The starting design was an 86-residue minibinder that laid its first two helices against a largely helical surface of lachrymatory-factor synthase from Lythraceae. Every structure and binding outcome described here was predicted by computation, and none was measured.

Target sequence: MGEENVQKLKWEGKSTAEVRSLTADEVWPLLADDYCSLHKLLPGVLDSCSWVEGSPGQPGLTRRCANTSTSRWAEERLIAIDTEEMWFTYEVTANNVGLQSYQATIRVSPSVEEGGCKIEWSFVSEPAEGWKMEDLSSYIESCVQAMALNIEVALKPQGTAC

Starting binder sequence: MEELLERWEEQLEKNLKQAKKHAGNPSLVEFLRAQLDAQFEIFMKYVEENSEDGESGEELLEKVIEMYEYYEQKMFDKFPPPFKKQ

In silico complex, binder last:
């Protein structure tokens, strides 16, 4: 009975975007090594992202992501990371946007086509206040697609290759 | 460069469709507008930094501006910003 109740209380979704001009090895550090700089990947959605506590690459690393023009923010704590398989999971520990028990996993994987990769953003949460599940899914979809495009347009690696 | 503009245009069409579908959620519409504004700045900078000098570069900048104005107007027409105090 508990497992069925948990499923009824949970929203979940998954969105995938392609990055065609950068490899997984080039994209992964932008997401993981620069965990506290997420606003560089999602300008407009976020205008700041800063370190709260914890150490780079370790569970417990916490970022505060905000959009000050709309007074919206969330604190996001890294709870698991796998650099070899290129994924990490974080949870929202505090926010003012209505998220409830929200966790997300970001995964980067090589594309079957040469020279590119994919960014997958999946989430699980309890129903968010003021949202429908479709709204949250659409928000995440728009974010991952924008992130992939922003990376190709603005964040292409410069001078760091061997 | 034209490929990335096409992908941006496809993304904007999808976002407009989502805004229309979810019109009852002003927070989602607000997020989509903010993405449009931020991406406009990114693409303007990208074209400025990567275009040839002269008329070819000016044409690409005009294209970015035209795309922005079109989608901004479409978003505004369907979901006008709420009246703000002050």
């Amino acid at each position: 009975m508990g497992e069925e109740n948990v499923q009824k209380l949970k929203w979940e979704g998954k969105s995938t975007a392609e990055v065609r001009s950068l490899t997984a090895d080039e994209v992964w550090p932008l997401l993981a090594d620069d965990y506290c700089s997420l606003h560089k990947l999602l300008p407009g959605v976020l205008d700041s992202c800063s370190w709260v506590e914890g150490s780079p690459g370790q569970p417990g690393l916490t970022r505060r992501c905000a959009n000050t023009s709309t007074s919206r923010w969330a604190e996001e704590r890294l709870i698991a990371i796998d650099t070899e398989e290129m994924w990490f999971t974080y949870e929202v520990t505090a926010n003012n946007v209505g998220l409830q028990s929200y966790q997300a996993t970001i995964r980067v994987s090589p594309s079957v086509e040469e020279g590119g990769c994919k960014i997958e953003w999946s989430f699980v949460s309890e129903p968010a206040e003021g949202w429908k599940m479709e709204d949250l899914s659409s928000y995440i979809e728009s974010c991952v697609q924008a992130m992939a495009l922003n990376i190709e347009v603005a964040l292409k690696p410069q001078g760091t290759a061997c | 460069m034209e490929e990335l503009l096409e992908r941006w245009e496809e993304q904007l069409e999808k976002n407009l469709k989502q805004a229309k579908k979810h019109a009852g959620n002003p927070s989602l519409v607000e997020f989509l507008r903010a993405q449009l504004d931020a991406q406009f700045e990114i693409f303007m900078k990208y074209v400025e930094e990567n275009s040839e000098d002269g008329e070819s570069g000016e044409e690409l900048l005009e294209k970015v501006i035209e795309m922005y104005e079109y989608y901004e107007q479409k978003m505004f027409d369907k979901f006008p910003p709420p009246f703000k105090k002050q």

Binder helix 1 ran along the target from R20 and L149 at one end to E134 and D135 at the other. Helix 2 ran back beside it, passing from target R72 and Y139, over the target loop of P43 to V45, to target V153.

## Trial 1: Positions 18, 27 and 35

Changing Q to N at position 18, S to E at position 27 and Q to M at position 35 gave a predicted verdict of improved binder. In helix 2, E27 replaced a hydrogen bond to target R72 with a salt bridge, while M35 gave up a hydrogen bond to target S142 and lay against S142 and A146. In helix 1, the shorter N18 lost the hydrogen bond to target S138.

The charge pair and the nonpolar methionine were both plausible sources of the gain, but their effects could not be separated. This variant became the parent sequence, the base for further changes.

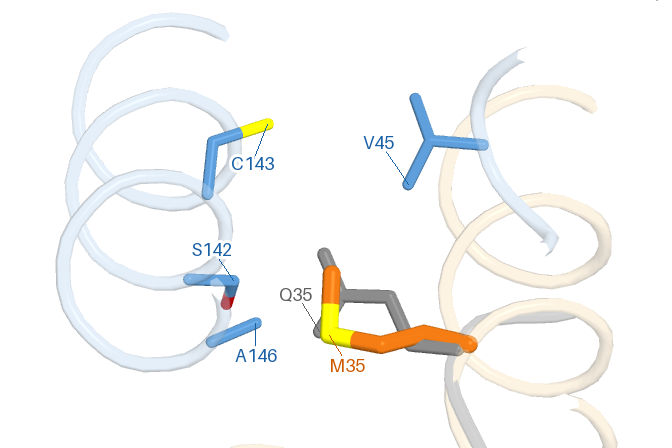
Q to M at position 35, with the old side chain gray, the new one orange, and target V45, S142, C143 and A146 blue. In every panel, a dashed line is a polar contact in that particular model; a bond that most other predictions lack is treated as absent in the text.

## Trial 2: Positions 11 and 31

Changing Q to L at position 11 and F to I at position 31 was predicted to leave the binder holding the target more tightly. Q11, in helix 1, had hydrogen-bonded to the backbone of target Q145. L11 instead rested on target Q145, A146 and L149, a largely nonpolar patch suited to leucine.

In helix 2, I31 kept only target Y139 among the phenylalanine's partners, but binder E27 and L28 now reached target W131. Either change could have helped, and both passed into the parent sequence.

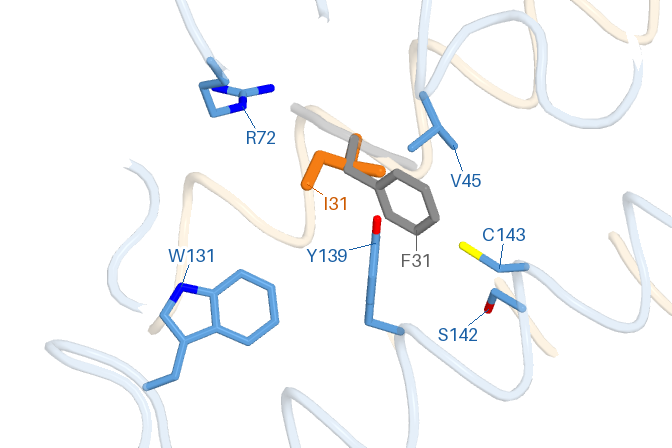
F to I at position 31, with target V45, R72, W131, Y139, S142 and C143.

## Trial 3: Positions 3 and 38

Together, E to G at position 3 and A to S at position 38 were modelled as affinity-reducing. G3 lost the salt bridge from helix 1 to target R20. S38, in helix 2, stayed against target P43 and added a hydrogen bond to its backbone, while binder E27 and L28 lost hold of target W131. The new bond apparently did not offset the losses, which may have included helix stability at the glycine. Neither change was kept.

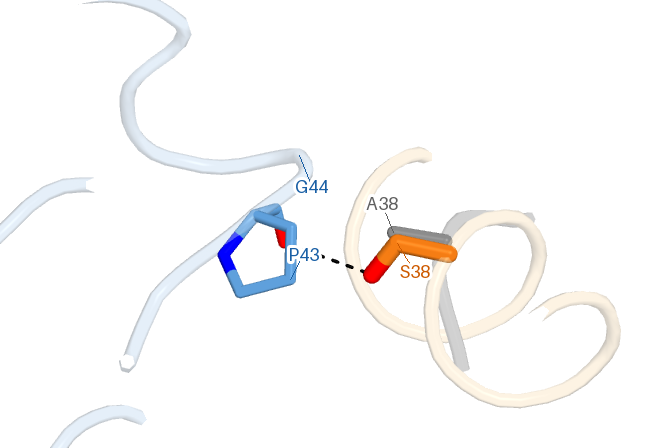
A to S at position 38, beside target P43 and G44.

## Trial 4: Position 35

For M to Y at position 35, the predicted verdict was a severely impaired binder. In the parent sequence, M35 sat against target V45 and S142, and tyrosine added target L42, C143 and A146. More contact did not mean a better fit: the rigid ring and its hydroxyl probably suited this space between loop and helix less well than a slender, flexible chain. M35 stayed.

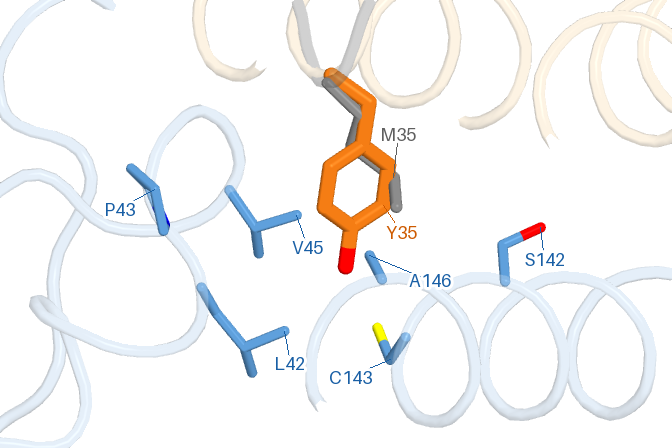
M to Y at position 35, among target L42, P43, V45, S142, C143 and A146.

## Trial 5: Position 43

Changing F to R at position 43 was expected to leave the binder less tightly bound. Both side chains reached from helix 2 to target V153, so the difference probably lay in their chemistry. Arginine brought a charge to a nonpolar surface that offered it no partner. The parent sequence kept F43.

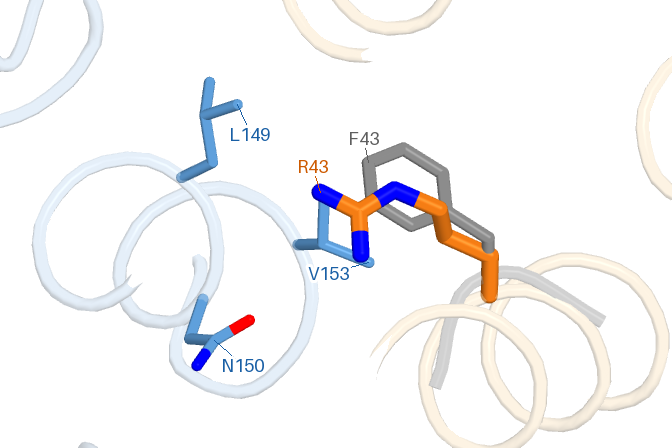
F to R at position 43, near target L149, N150 and V153.

## Trial 6: Positions 11, 27 and 39

The combination of L to W at position 11, E to Y at position 27 and Q to I at position 39 was computed to be strongly affinity-reducing. W11 met the same target residues as leucine, but with much more bulk. Y27 stayed against target R72 and W131 while losing the salt bridge and hydrogen bond to them. Position 39, in helix 2, only grazed the target with either residue.

Binder E3, L4 and W8 also lost contacts, suggesting that tryptophan disturbed the seating of helix 1, although no single change could be blamed. All three were discarded.

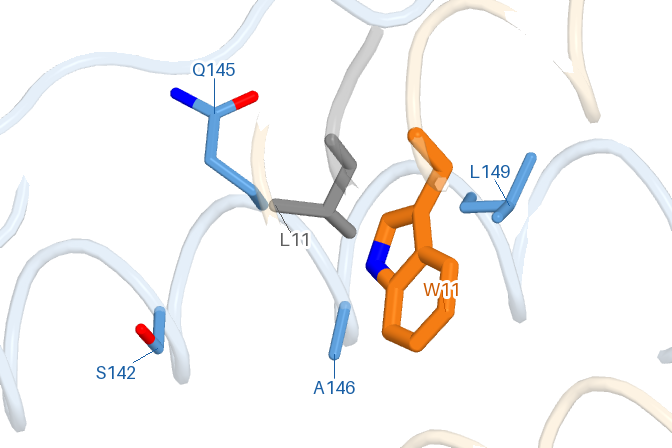
L to W at position 11, with target S142, Q145, A146 and L149.

## Trial 7: Positions 7 and 18

With R to Y at position 7 and N to L at position 18, the predicted verdict was an equivalent binder. In helix 1, Y7 preserved arginine's hydrogen bond to the backbone of target E18 and its contact with target L149. It lost the salt bridge to target E152, but also removed a positive charge from beside target R20. L18 settled against target S138, which asparagine had only brushed. Gains and losses may have cancelled, and the parent sequence was unchanged.

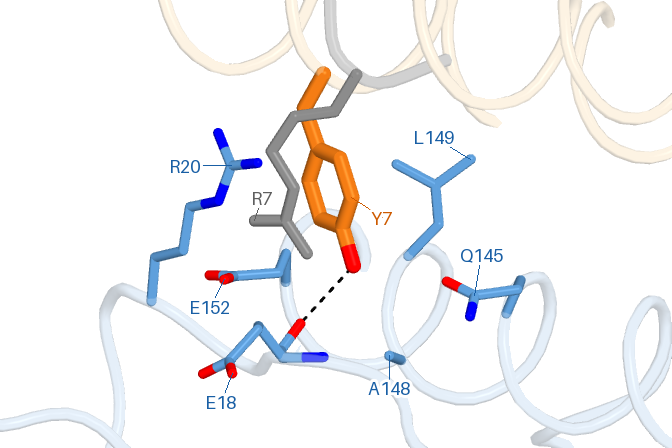
R to Y at position 7, with target E18, R20, L149 and E152.

## Trial 8: Positions 7, 15 and 21

Changing R to H at position 7, N to R at position 15 and K to D at position 21 was predicted to loosen binding. All three lay in helix 1. H7 still touched target R20 and L149 but lacked the polar links to target E18 and E152. R15 forfeited a hydrogen bond to target S142, and D21 lost a marginal contact with target E134. The missing polar interactions were a likely cause, and the changes were dropped.

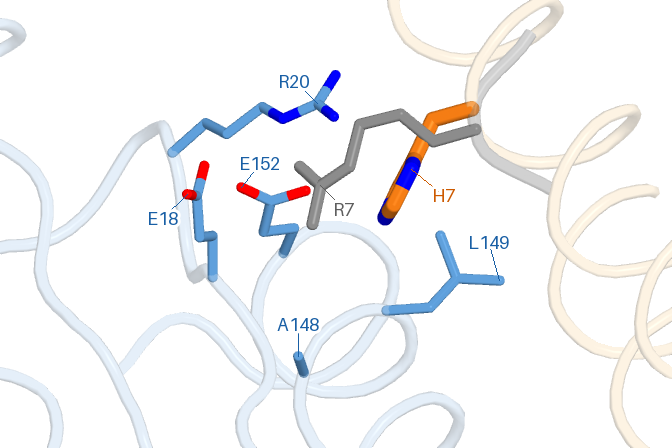
R to H at position 7, with target E18, R20, L149 and E152.

## Trial 9: Position 18

On its own, N to L at position 18 was modelled as affinity-reducing. Leucine again lay on target S138, but binder H22 lost its packing against that serine, and binder E27 lost its hydrogen bond to target W131. The branched side chain may have made its contact at its neighbours' expense. The result also hinted that Y7 had compensated for L18 in trial 7. Leucine was not adopted.

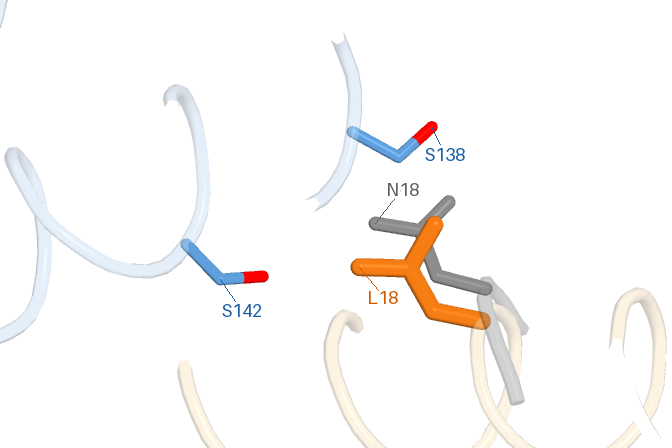
N to L at position 18, beside target S138 and S142.

## Trial 10: Position 32

For L to V at position 32, the computed verdict was an impaired binder. L32, in helix 2, had only skimmed target S142, and valine made no lasting contact. The same H22 and E27 interactions disappeared from the binder as in trial 9. So small a direct contact hardly explained the result, though valine's poorer fit to a helix may have mattered. L32 was retained.

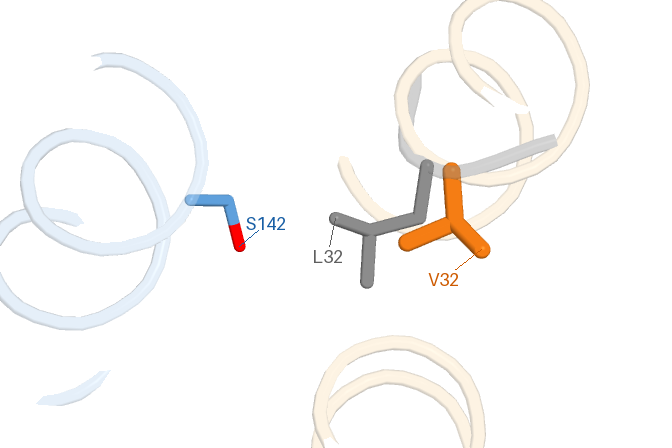
L to V at position 32, near target S142.

## Trial 11: Position 43

Changing F to A at position 43 was expected to leave the binder far less tightly bound. Alanine no longer reached target V153, and the binder shifted on the target. Binder E3, L4 and R7 lost contacts at one end, while the backbone of binder G24 and N25 gained hydrogen bonds to target D135 at the other. Taken with trial 5, this suggested that position 43 needed both bulk and nonpolar character, and F43 remained.

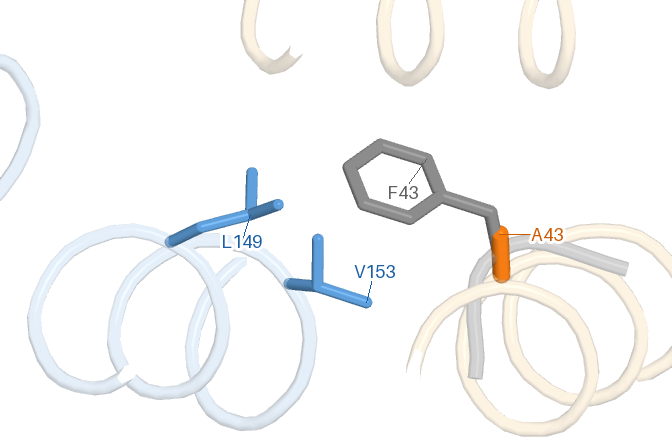
F to A at position 43, with target L149 and V153.

## Trial 12: Positions 7, 18 and 84

Together, R to K at position 7, N to L at position 18 and K to R at position 84 were predicted to be affinity-reducing. K7 kept arginine's links to target E18, L149 and E152, and position 84, in a binder loop, had no stable target contact before or after. With L18 on target S138, the losses of trial 9 recurred, and binder L28 also parted from target W131. Leucine was therefore the likeliest cause. None of the changes was carried forward.

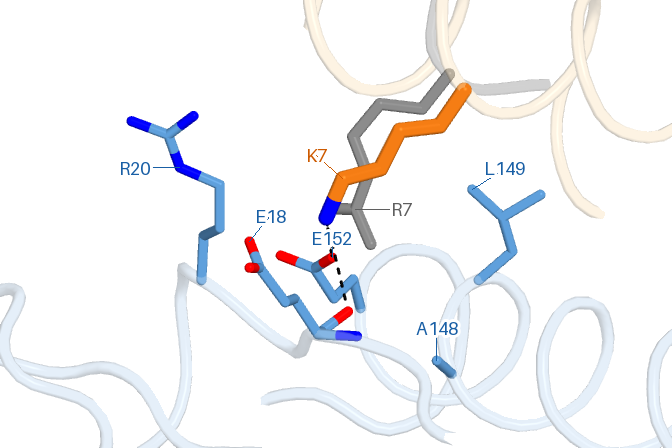
R to K at position 7, with target E18, R20, L149 and E152.

## Trial 13: Positions 3, 7 and 22

Changing E to S at position 3, R to K at position 7 and H to R at position 22 gave a predicted verdict of equivalent binder. S3 lost the salt bridge to target R20, while K7 again preserved arginine's main interactions. At the end of helix 1, R22 exchanged hydrogen bonds to target D135 and S138 for a salt bridge to D135. One charge pair may have made up for the other, and the parent sequence stood.

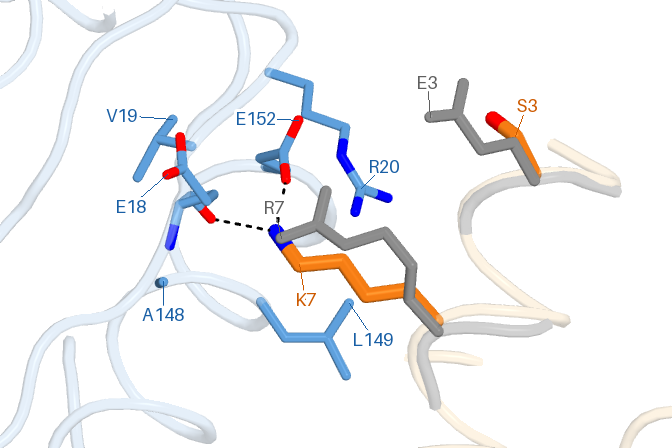
R to K at position 7 and E to S at position 3, with target E18, R20, L149 and E152.

## Trial 14: Position 38

Changing A to G at position 38 was expected to leave the binder bound about as tightly. Without its methyl group, the residue only brushed target P43 and G44, but binder L4, I31 and M35 gained contacts with target L149, V45 and C143, respectively. These adjustments may have balanced the lost packing. The parent sequence kept alanine.

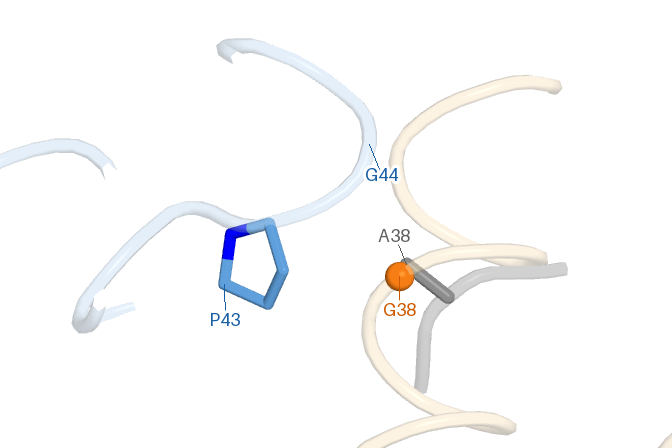
A to G at position 38, beside target P43 and G44.

## Trial 15: Position 18

The change of N to Y at position 18 was modelled as affinity-enhancing. Where asparagine had scarcely reached the target, tyrosine lay across target S138 and E141, and binder H22 and E27 kept their interactions. Binder I42 also gained contact with target N150, but it had done so with L18 too. The advantage therefore probably came from a flat ring spanning a turn of the target helix without disturbing its neighbours. Y18 entered the parent sequence.

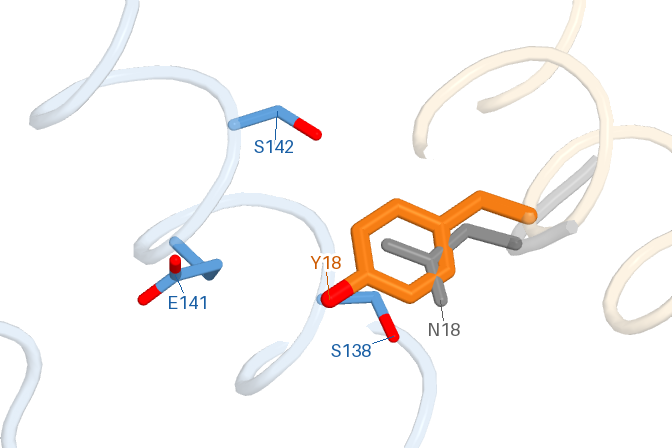
N to Y at position 18, with target S138, E141 and S142.

## The final design

The best design came from trial 15 and was predicted to bind far better than the start. It carried Q to L at position 11, Q to Y at position 18, S to E at position 27, F to I at position 31 and Q to M at position 35.

Final binder sequence: MEELLERWEELLEKNLKYAKKHAGNPELVEILRAMLDAQFEIFMKYVEENSEDGESGEELLEKVIEMYEYYEQKMFDKFPPPFKKQ

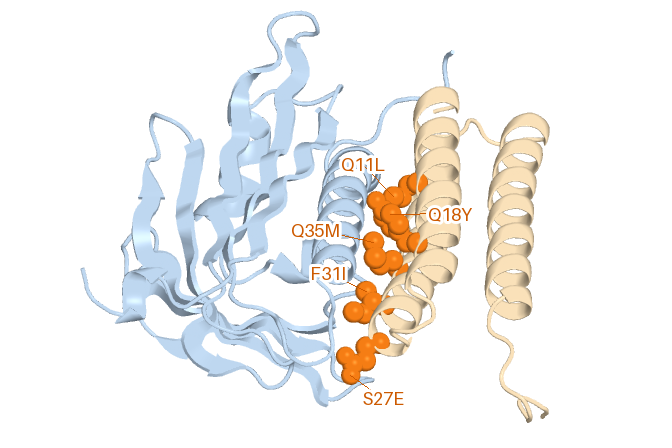
The final complex, with the target pale blue, the binder pale orange and the side chains that differ from the start as orange spheres.

The predictions favored a binder with nonpolar side chains of the right size along the target helix. The clearest cases were a large hydrophobic F43 against target V153, a flexible M35 between target V45 and S142, and an aromatic Y18 over target S138 and E141. L11 on target Q145 and A146, I31 on target Y139 and an acidic E27 facing target R72 were also favored, though only as parts of combined changes. Binder positions 3, 7 and 22, at the ends of the interface, accepted some alternatives in combinations that preserved polar links to the target.

The predictions disfavored arginine or alanine at binder position 43, tyrosine at 35, leucine at 18 and valine at 32, as well as combinations that stripped polar interactions from positions 7 and 15 or from 27. Added contact seemed to help only when the new side chain suited its site and left the surrounding interface intact.